The target is a putative addiction module antidote protein from Cupriavidus.

Target sequence: MKDLEYRTFDPARYLDTDEARAAFLADALMDADHPELFAEALAAVARSRGNIAETAQAAGLSTSGLYKILGADSDPKLSTLRALLDVLGVELTIRPKLAH

Starting nanobody binder: DVQLVESGGGLVQAGGSLRLSCAASGFTFSFAIMYWGRQAPGKGREWVSFIIIGLGATAYASSVKGRFTISRDNAKNTLYLQMNNLKPEDTALYYCAKAKTWRPVDLSDDSFFYWGQGTQVTVSS

Predicted starting complex, target first:
């Protein structure tokens, strides 16, 4: 495997388990100062699962609708996000905020 | 303000070892994709290794695989490169870099990365 010798490198190929995808999305979501990171993380996870058209269909979206959600300035409805996350093999949970 | 400061370079005899450090600040370390690269005099830039900090996933250039180990300490926001069995052809300025994005990048385009200043490694025969 010569990942560093290719001209184009996509780190999404390393997001190959549901545990890795969930941890990655959680890390991105915790950065409240950089909300664009979550859109980038969603896009990476979607790429890691392969077929974008199948992902869109499973989430109840057009392909173009999915690409808009994966864009850096996206602010999707919560229901749309939940449907997409379910297709991507993750779910949202809520926990108490850690002290200070 | 992303800051990357390398250290640990020096002069070492062939067969020896060195450990490089890269102190990082100004970004969420656990989300970062970080790299070690090197440039020998009169040669083009070469990527040596990377790590996806939060996942621990790594890869190496074929020229260093089995000899170099990339690692990190999340508590210290520090990236490492352990270099064993050093050869004269490993002589180069070594620098760490941080990808600006998780989207696919052109590894030959310096604008996709934040760069450290580098630390010199010289391997004598």
């Amino acid at each position: 495997m010569k990942d560093l010798e290719y001209r184009t490198f996509d780190p999404a190929r390393y997001l190959d388990t549901d545990e890795a995808r969930a941890a990655f999305l959680a890390d991105a979501l915790m950065d409240a100062d950089h909300p664009e990171l979550f859109a980038e993380a969603l896009a990476a996870v979607a790429r890691s699962r392969g077929n974008i058209a199948e992902t869109a269909q499973a989430a109840g979206l057009s392909t173009s609708g999915l690409y808009k959600i994966l864009g850096a300035d996206s602010d999707p409805k919560l229901s749309t996000l939940r449907a997409l996350l379910d297709v991507l093999g993750v779910e949202l949970t809520i926990r108490p905020k850690l002290a200070h | 303000d992303v800051q990357l400061v390398e250290s640990g370079g020096g002069l070492v005899q062939a067969g020896g070892s060195l450990r490089l450090s890269c102190a990082a600040s100004g970004f969420t370390f656990s989300f970062a994709i970080m790299y070690w690269g090197r440039q020998a005099p009169g040669k083009g830039r070469e990527w040596v290794s990377f790590i996806i900090i939060g996942l621990g996933a790594t890869a190496y250039a074929s020229s260093v695989k089995g000899r170099f180990t990339i690692s990190r300490d999340n508590a210290k926001n520090t990236l490492y490169l352990q270099m064993n069995n050093l050869k004269p052809e490993d002589t180069a300025l070594y620098y760490c870099a941080k990808a600006k994005t998780w989207r696919p990048v052109d590894l030959s385009d310096d604008s996709f990365f934040y760069w450290g200043q580098g630390t010199q490694v010289t391997v004598s025969s």

All structures and outcomes described here are computed predictions, and none has been measured in an experiment.

## Design 1: F50G

The binder's F50, in CDR2, rests against target residues L4, F9 and Y14. When F50G removes its side chain, computed binding goes down. The variant cannot be placed reliably on the target, so its contacts are unknown, but glycine presumably leaves this nonpolar patch uncovered. The starting nanobody remains the current lead.

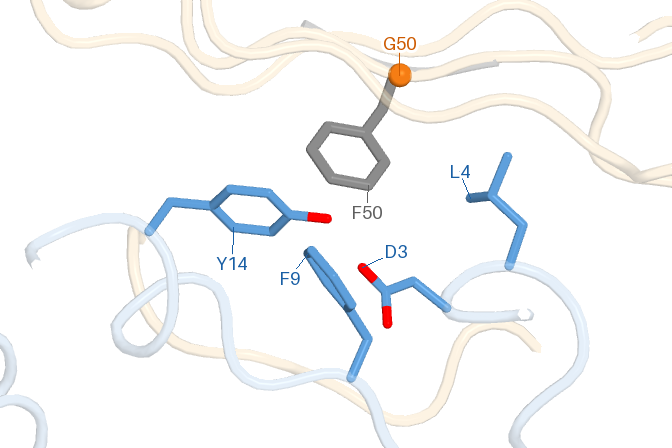
F50G laid onto the earlier pose, with the old side chain gray, the new residue orange and target residues D3, L4, F9 and Y14 blue. Here and below, any dashes link polar atoms that lie close in one sampled model; some don't hold up in repeat predictions, and the text doesn't count them.

## Design 2: F50V

F50V replaces the same ring with a small, branched side chain, and predicted affinity decreases. The binder adopts a different pose, in which V50 reaches only the target's L4. Being hydrophobic seems insufficient here without the size to reach F9 and Y14 as well.

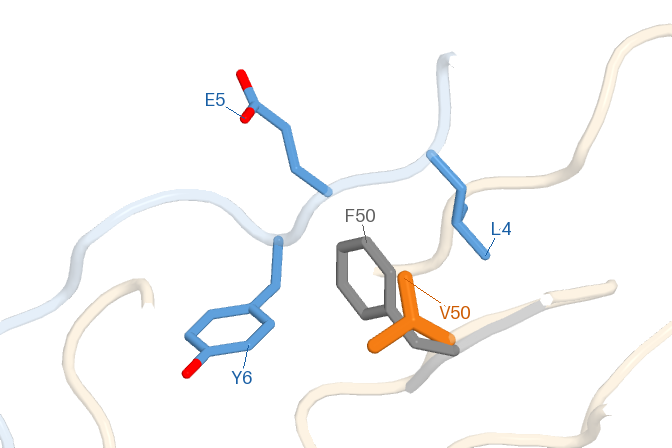
F50V, with the old binder laid onto the new pose, beside target residues L4, E5 and Y6.

## Design 3: L55F

L55F enlarges a CDR2 leucine that touches the target's L15 and A20. Computed binding is essentially unchanged. F55 keeps both partners and adds the target's F24, so the ring appears to fit without bringing a net benefit. The swap is not kept.

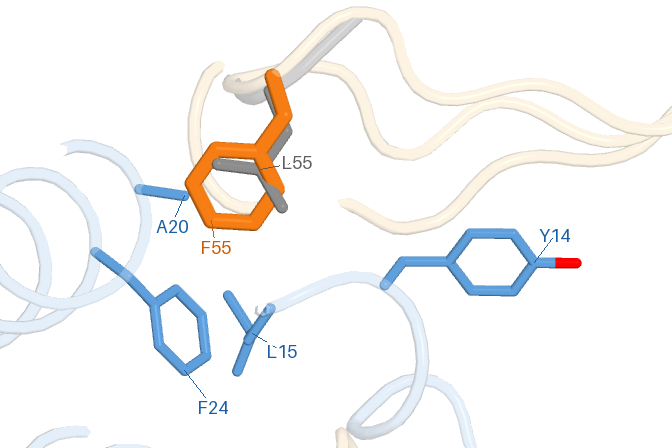
L55F beside target residues Y14, L15, A20 and F24.

## Design 4: W102L

In CDR3, W102 lies against the target's P11 and F24, while its backbone hydrogen-bonds to E40 and R47. With W102L, predicted affinity increases, making this the current lead.

L102 nestles among target residues F24, L37, E40 and A41 and keeps the backbone bond to E40. Elsewhere, the binder's I33 and I52 gain contact with target F9, and I52 with P11, while binder Y35 and S62 let go of target L4 and E5, respectively. The smaller side chain may fit this helical surface better and let the neighboring loops settle.

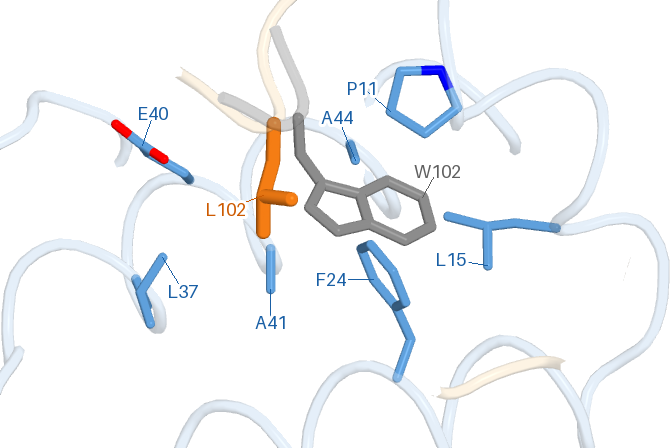
W102L among target residues P11, F24, L37, E40 and A41.

## Design 5: Y35R

Y35R puts a positive charge in CDR1, where the current lead's tyrosine touches the target's F9. Computed binding goes down. R35 finds no lasting partner, and the binder's D106 stops packing against target R7. A flexible, charged side chain is probably a poor substitute for a ring next to phenylalanine.

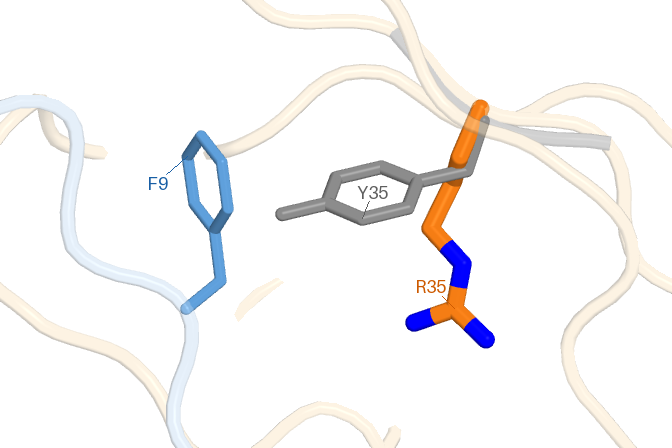
Y35R next to the target's F9.

## Design 6: L55D

The binder's L55 now leans on the target's F24. L55D substitutes a short, negatively charged side chain, and predicted affinity decreases sharply. No dependable pose emerges. A likely cause is the cost of stripping water from a carboxylate on a nonpolar surface that offers nothing in return.

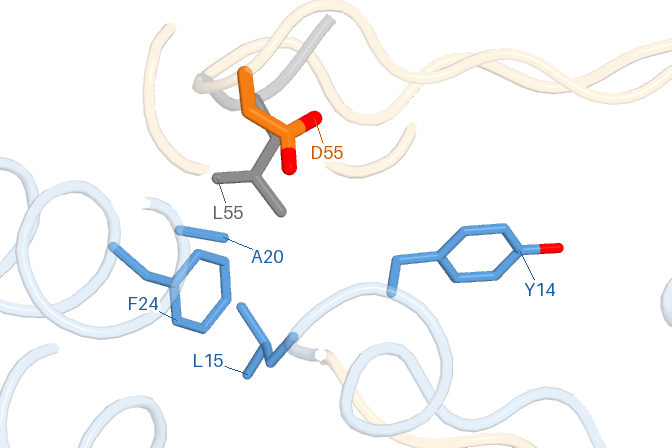
L55D laid onto the earlier pose, with target residues Y14, L15, A20 and F24.

## Design 7: A59V

A59, in CDR2, only grazes the target's M1, L4 and Y14. A59V adds two methyl groups, and computed binding goes down.

V59 does pack against L4 and Y14, and the binder's V105 gains packing with target F9, but binder L102 loses target L37. Extra bulk at one spot may ease the binder away from another, so new contacts need not mean a better fit.

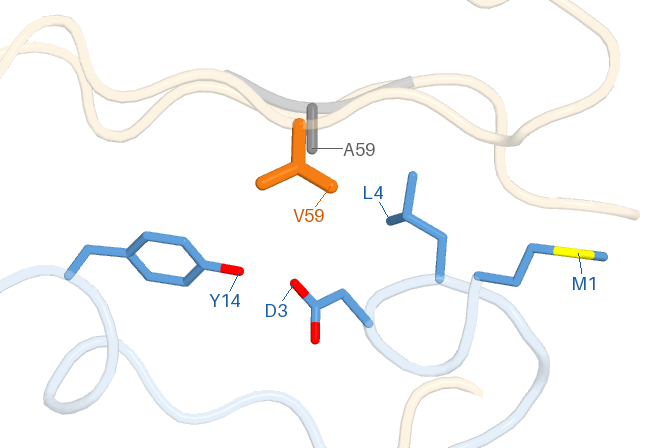
A59V with target residues M1, D3, L4 and Y14.

## Design 8: L107I

L107, in CDR3, forms a backbone-to-backbone hydrogen bond with the target's R7 and packs against R7 and F9. On swapping it for its isomer in L107I, predicted affinity decreases. I107 retains all these interactions, so the contacts do not explain the result. Branching closer to the backbone may be less comfortable here.

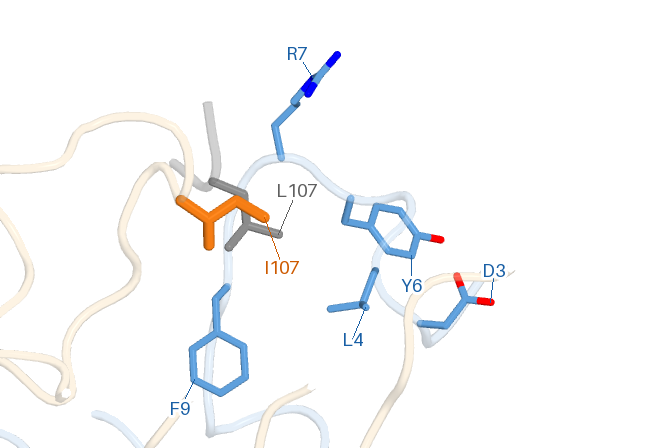
L107I near target residues L4, Y6, R7 and F9.

## Design 9: L107F

L107F offers the target's R7 and F9 an aromatic ring in place of that leucine. Computed binding goes down. F107 preserves the old contacts and also reaches target L4, but the neighboring binder residue D106 no longer packs against R7. The ring may disturb how this stretch of CDR3 lies along the target.

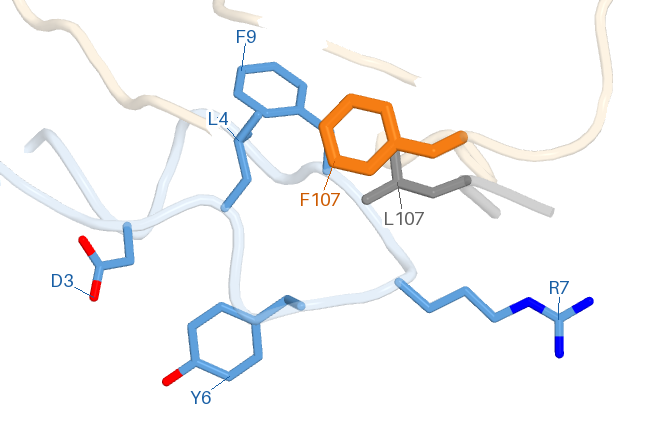
L107F near target residues L4, Y6, R7 and F9.

## Design 10: L55W

L55W places the largest side chain where the binder's leucine meets target F24. Predicted affinity decreases. W55 lies against target E19, A20 and A23 instead, and the binder's I52 loses target F9. Phenylalanine is tolerated here in the starting nanobody, so tryptophan may simply exceed the room available.

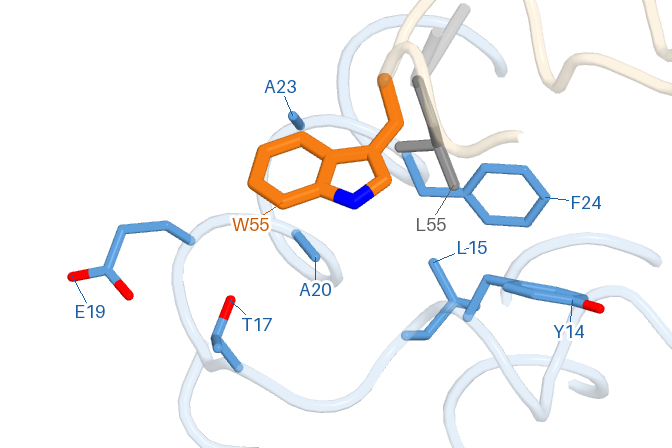
L55W with target residues L15, E19, A20, A23 and F24.

## Design 11: F50Y+L107W

F50Y+L107W adds a hydroxyl to the binder ring that touches target L4, F9 and Y14, and enlarges the leucine beside target R7 and F9. Computed binding goes down.

Y50 gains a hydrogen bond to Y14 but loses L4, while W107 holds on to R7 and loses F9. The binder's F31 trades target D31 for F24, and its D106 stops packing against R7. Poorer nonpolar packing is a plausible cause, although the effects of the two swaps cannot be separated.

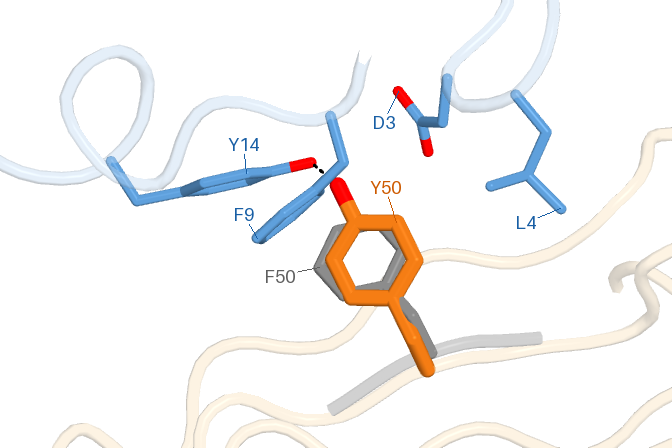
F50Y with target residues D3, L4, F9 and Y14.

## Design 12: I52T+R103W

I52, in CDR2, contacts the target's F9, P11 and Y14. R103, in CDR3, rests on target E40 and hydrogen-bonds to the backbone of L70, close to the like charge of target R47. With I52T+R103W, predicted affinity decreases steeply.

There is no trustworthy pose to inspect. Threonine may be too small and polar for its patch, and tryptophan may fail to replace arginine's interactions, but this design alone cannot apportion the loss.

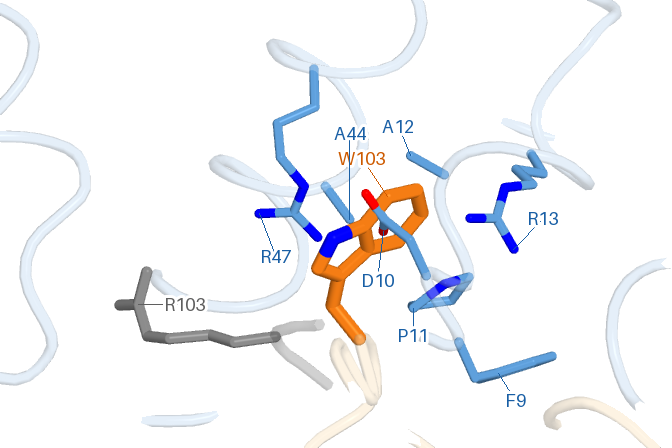
R103W laid onto the earlier pose, with target residues D10, P11, R13, A44 and R47.

## Design 13: G54V+D106N

G54V+D106N gives a side chain to a CDR2 glycine that just brushes target D27, and neutralizes a CDR3 aspartate that forms a salt bridge with target R7. Computed binding goes up, and both swaps join the current lead.

V54 packs against target A23, F24 and D27, whereas N106 only skims R7 and T8. The binder's S30 gains a hydrogen bond to D27, and its Y35 moves from target F9 to L4. The new packing on the helix plausibly outweighs the lost salt bridge, but neither swap is tested alone.

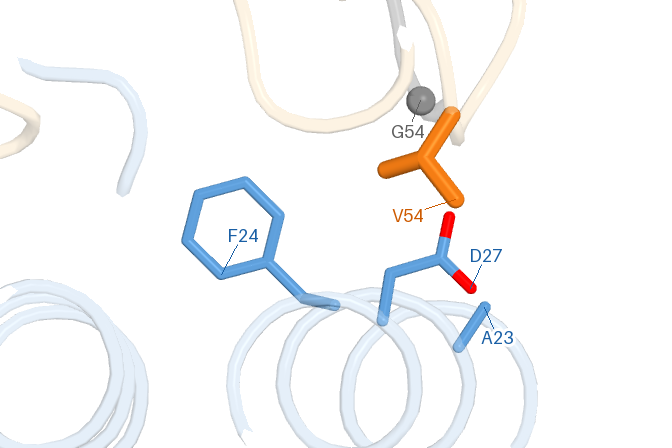
G54V beside target residues A23, F24 and D27.

## Design 14: R103W

R103W now comes by itself, replacing the binder arginine that still contacts target E40 and the L70 backbone. Predicted affinity decreases greatly, and the binder has no well-defined placement. Arginine's interactions appear to be worth more than relief from any repulsion by target R47, or the indole may not fit. This swap could account for the drop in design 12, leaving the effect of I52T unknown.

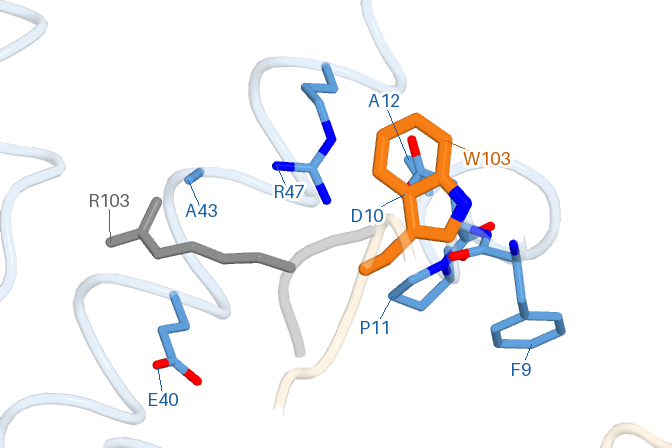
R103W laid onto the earlier pose, with target residues D10, P11, E40, A43 and R47.

## Design 15: F31N

F31, in CDR1, lies across the target's D27, A28, D31 and L37. F31N exchanges the ring for a small amide. Computed binding goes up, and this design becomes the current lead.

N31 keeps the contact with L37 and forms hydrogen bonds with D27 that involve the backbone and side chain of both residues. An amide probably suits this acidic patch better than a ring that cannot supply a comparable hydrogen bond.

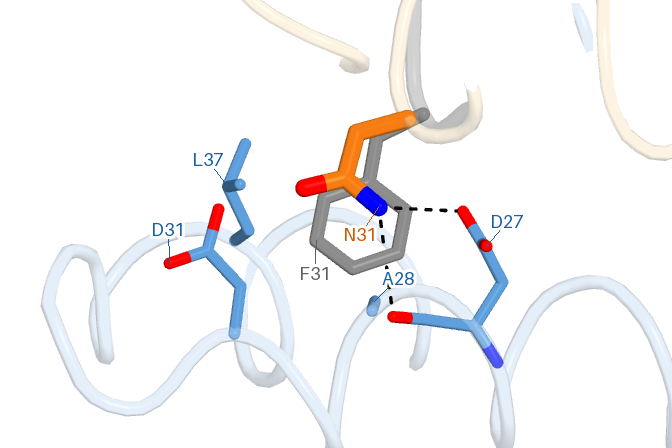
F31N among target residues D27, A28, D31 and L37.

## Design 16: Y35A+I52L

The binder's Y35 is back against target F9, and its I52 touches F9, P11, Y14 and F24. Y35A+I52L trims the first and reshapes the second. Predicted affinity decreases by a wide margin, so neither swap is kept.

The pose shifts, leaving A35 without a stable contact and L52 with only P11 and F24. Binder N31 loses a hydrogen bond to target D27, and binder F50 and L55 part from target Y14 and F24, respectively. Losing support around F9 may unsettle the wider interface, though each swap's share is unclear.

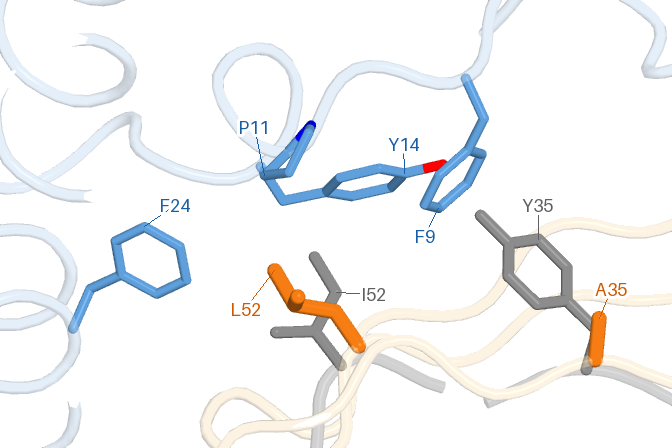
Y35A+I52L with target residues F9, P11, Y14 and F24.

## What the target asks of a binder

The best design overall is design 15, carrying F31N+G54V+W102L+D106N, with a predicted affinity far above that of the starting nanobody.

Final sequence: DVQLVESGGGLVQAGGSLRLSCAASGFTFSNAIMYWGRQAPGKGREWVSFIIIVLGATAYASSVKGRFTISRDNAKNTLYLQMNNLKPEDTALYYCAKAKTLRPVNLSDDSFFYWGQGTQVTVSS

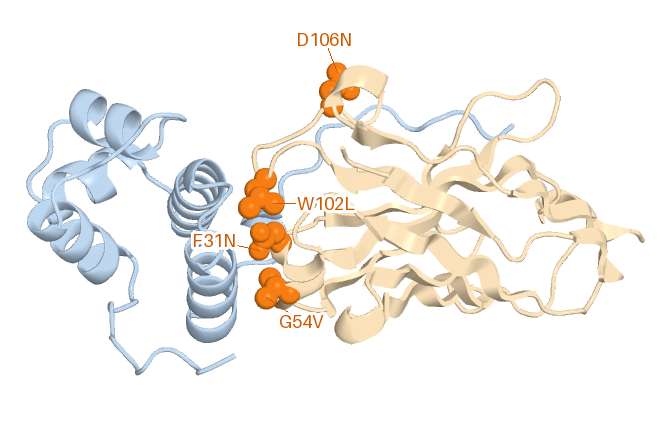
The whole final complex, with the target pale blue, the binder pale orange and the side chains that differ from the start as orange spheres.

The predictions favor closely fitted nonpolar side chains over the target's F9, P11, Y14 and F24. On the binder, that means aromatic rings at 35 and 50, isoleucine retained at 33 and 52, and leucine at 55 and 102. Valine at 54 is favored too, at least together with asparagine at 106. Binder positions 105 and 107 pair their backbones with target F9 and R7, and leucine is the preferred side chain at 107.

Around the acidic residues, the predictions favor polar partners. The binder's T28, S30 and N31 hydrogen-bond to target D31 or D27, its T101 bonds to target E40, and its R103 rests on E40 while reaching the L70 backbone.

The binder changes to avoid are charge at 35 or 55, a smaller side chain at 50, extra bulk at 59 or 107, and tryptophan at 55, 102 or 103. Matching the local shape and polarity appears to do more for computed binding than simply adding contacts.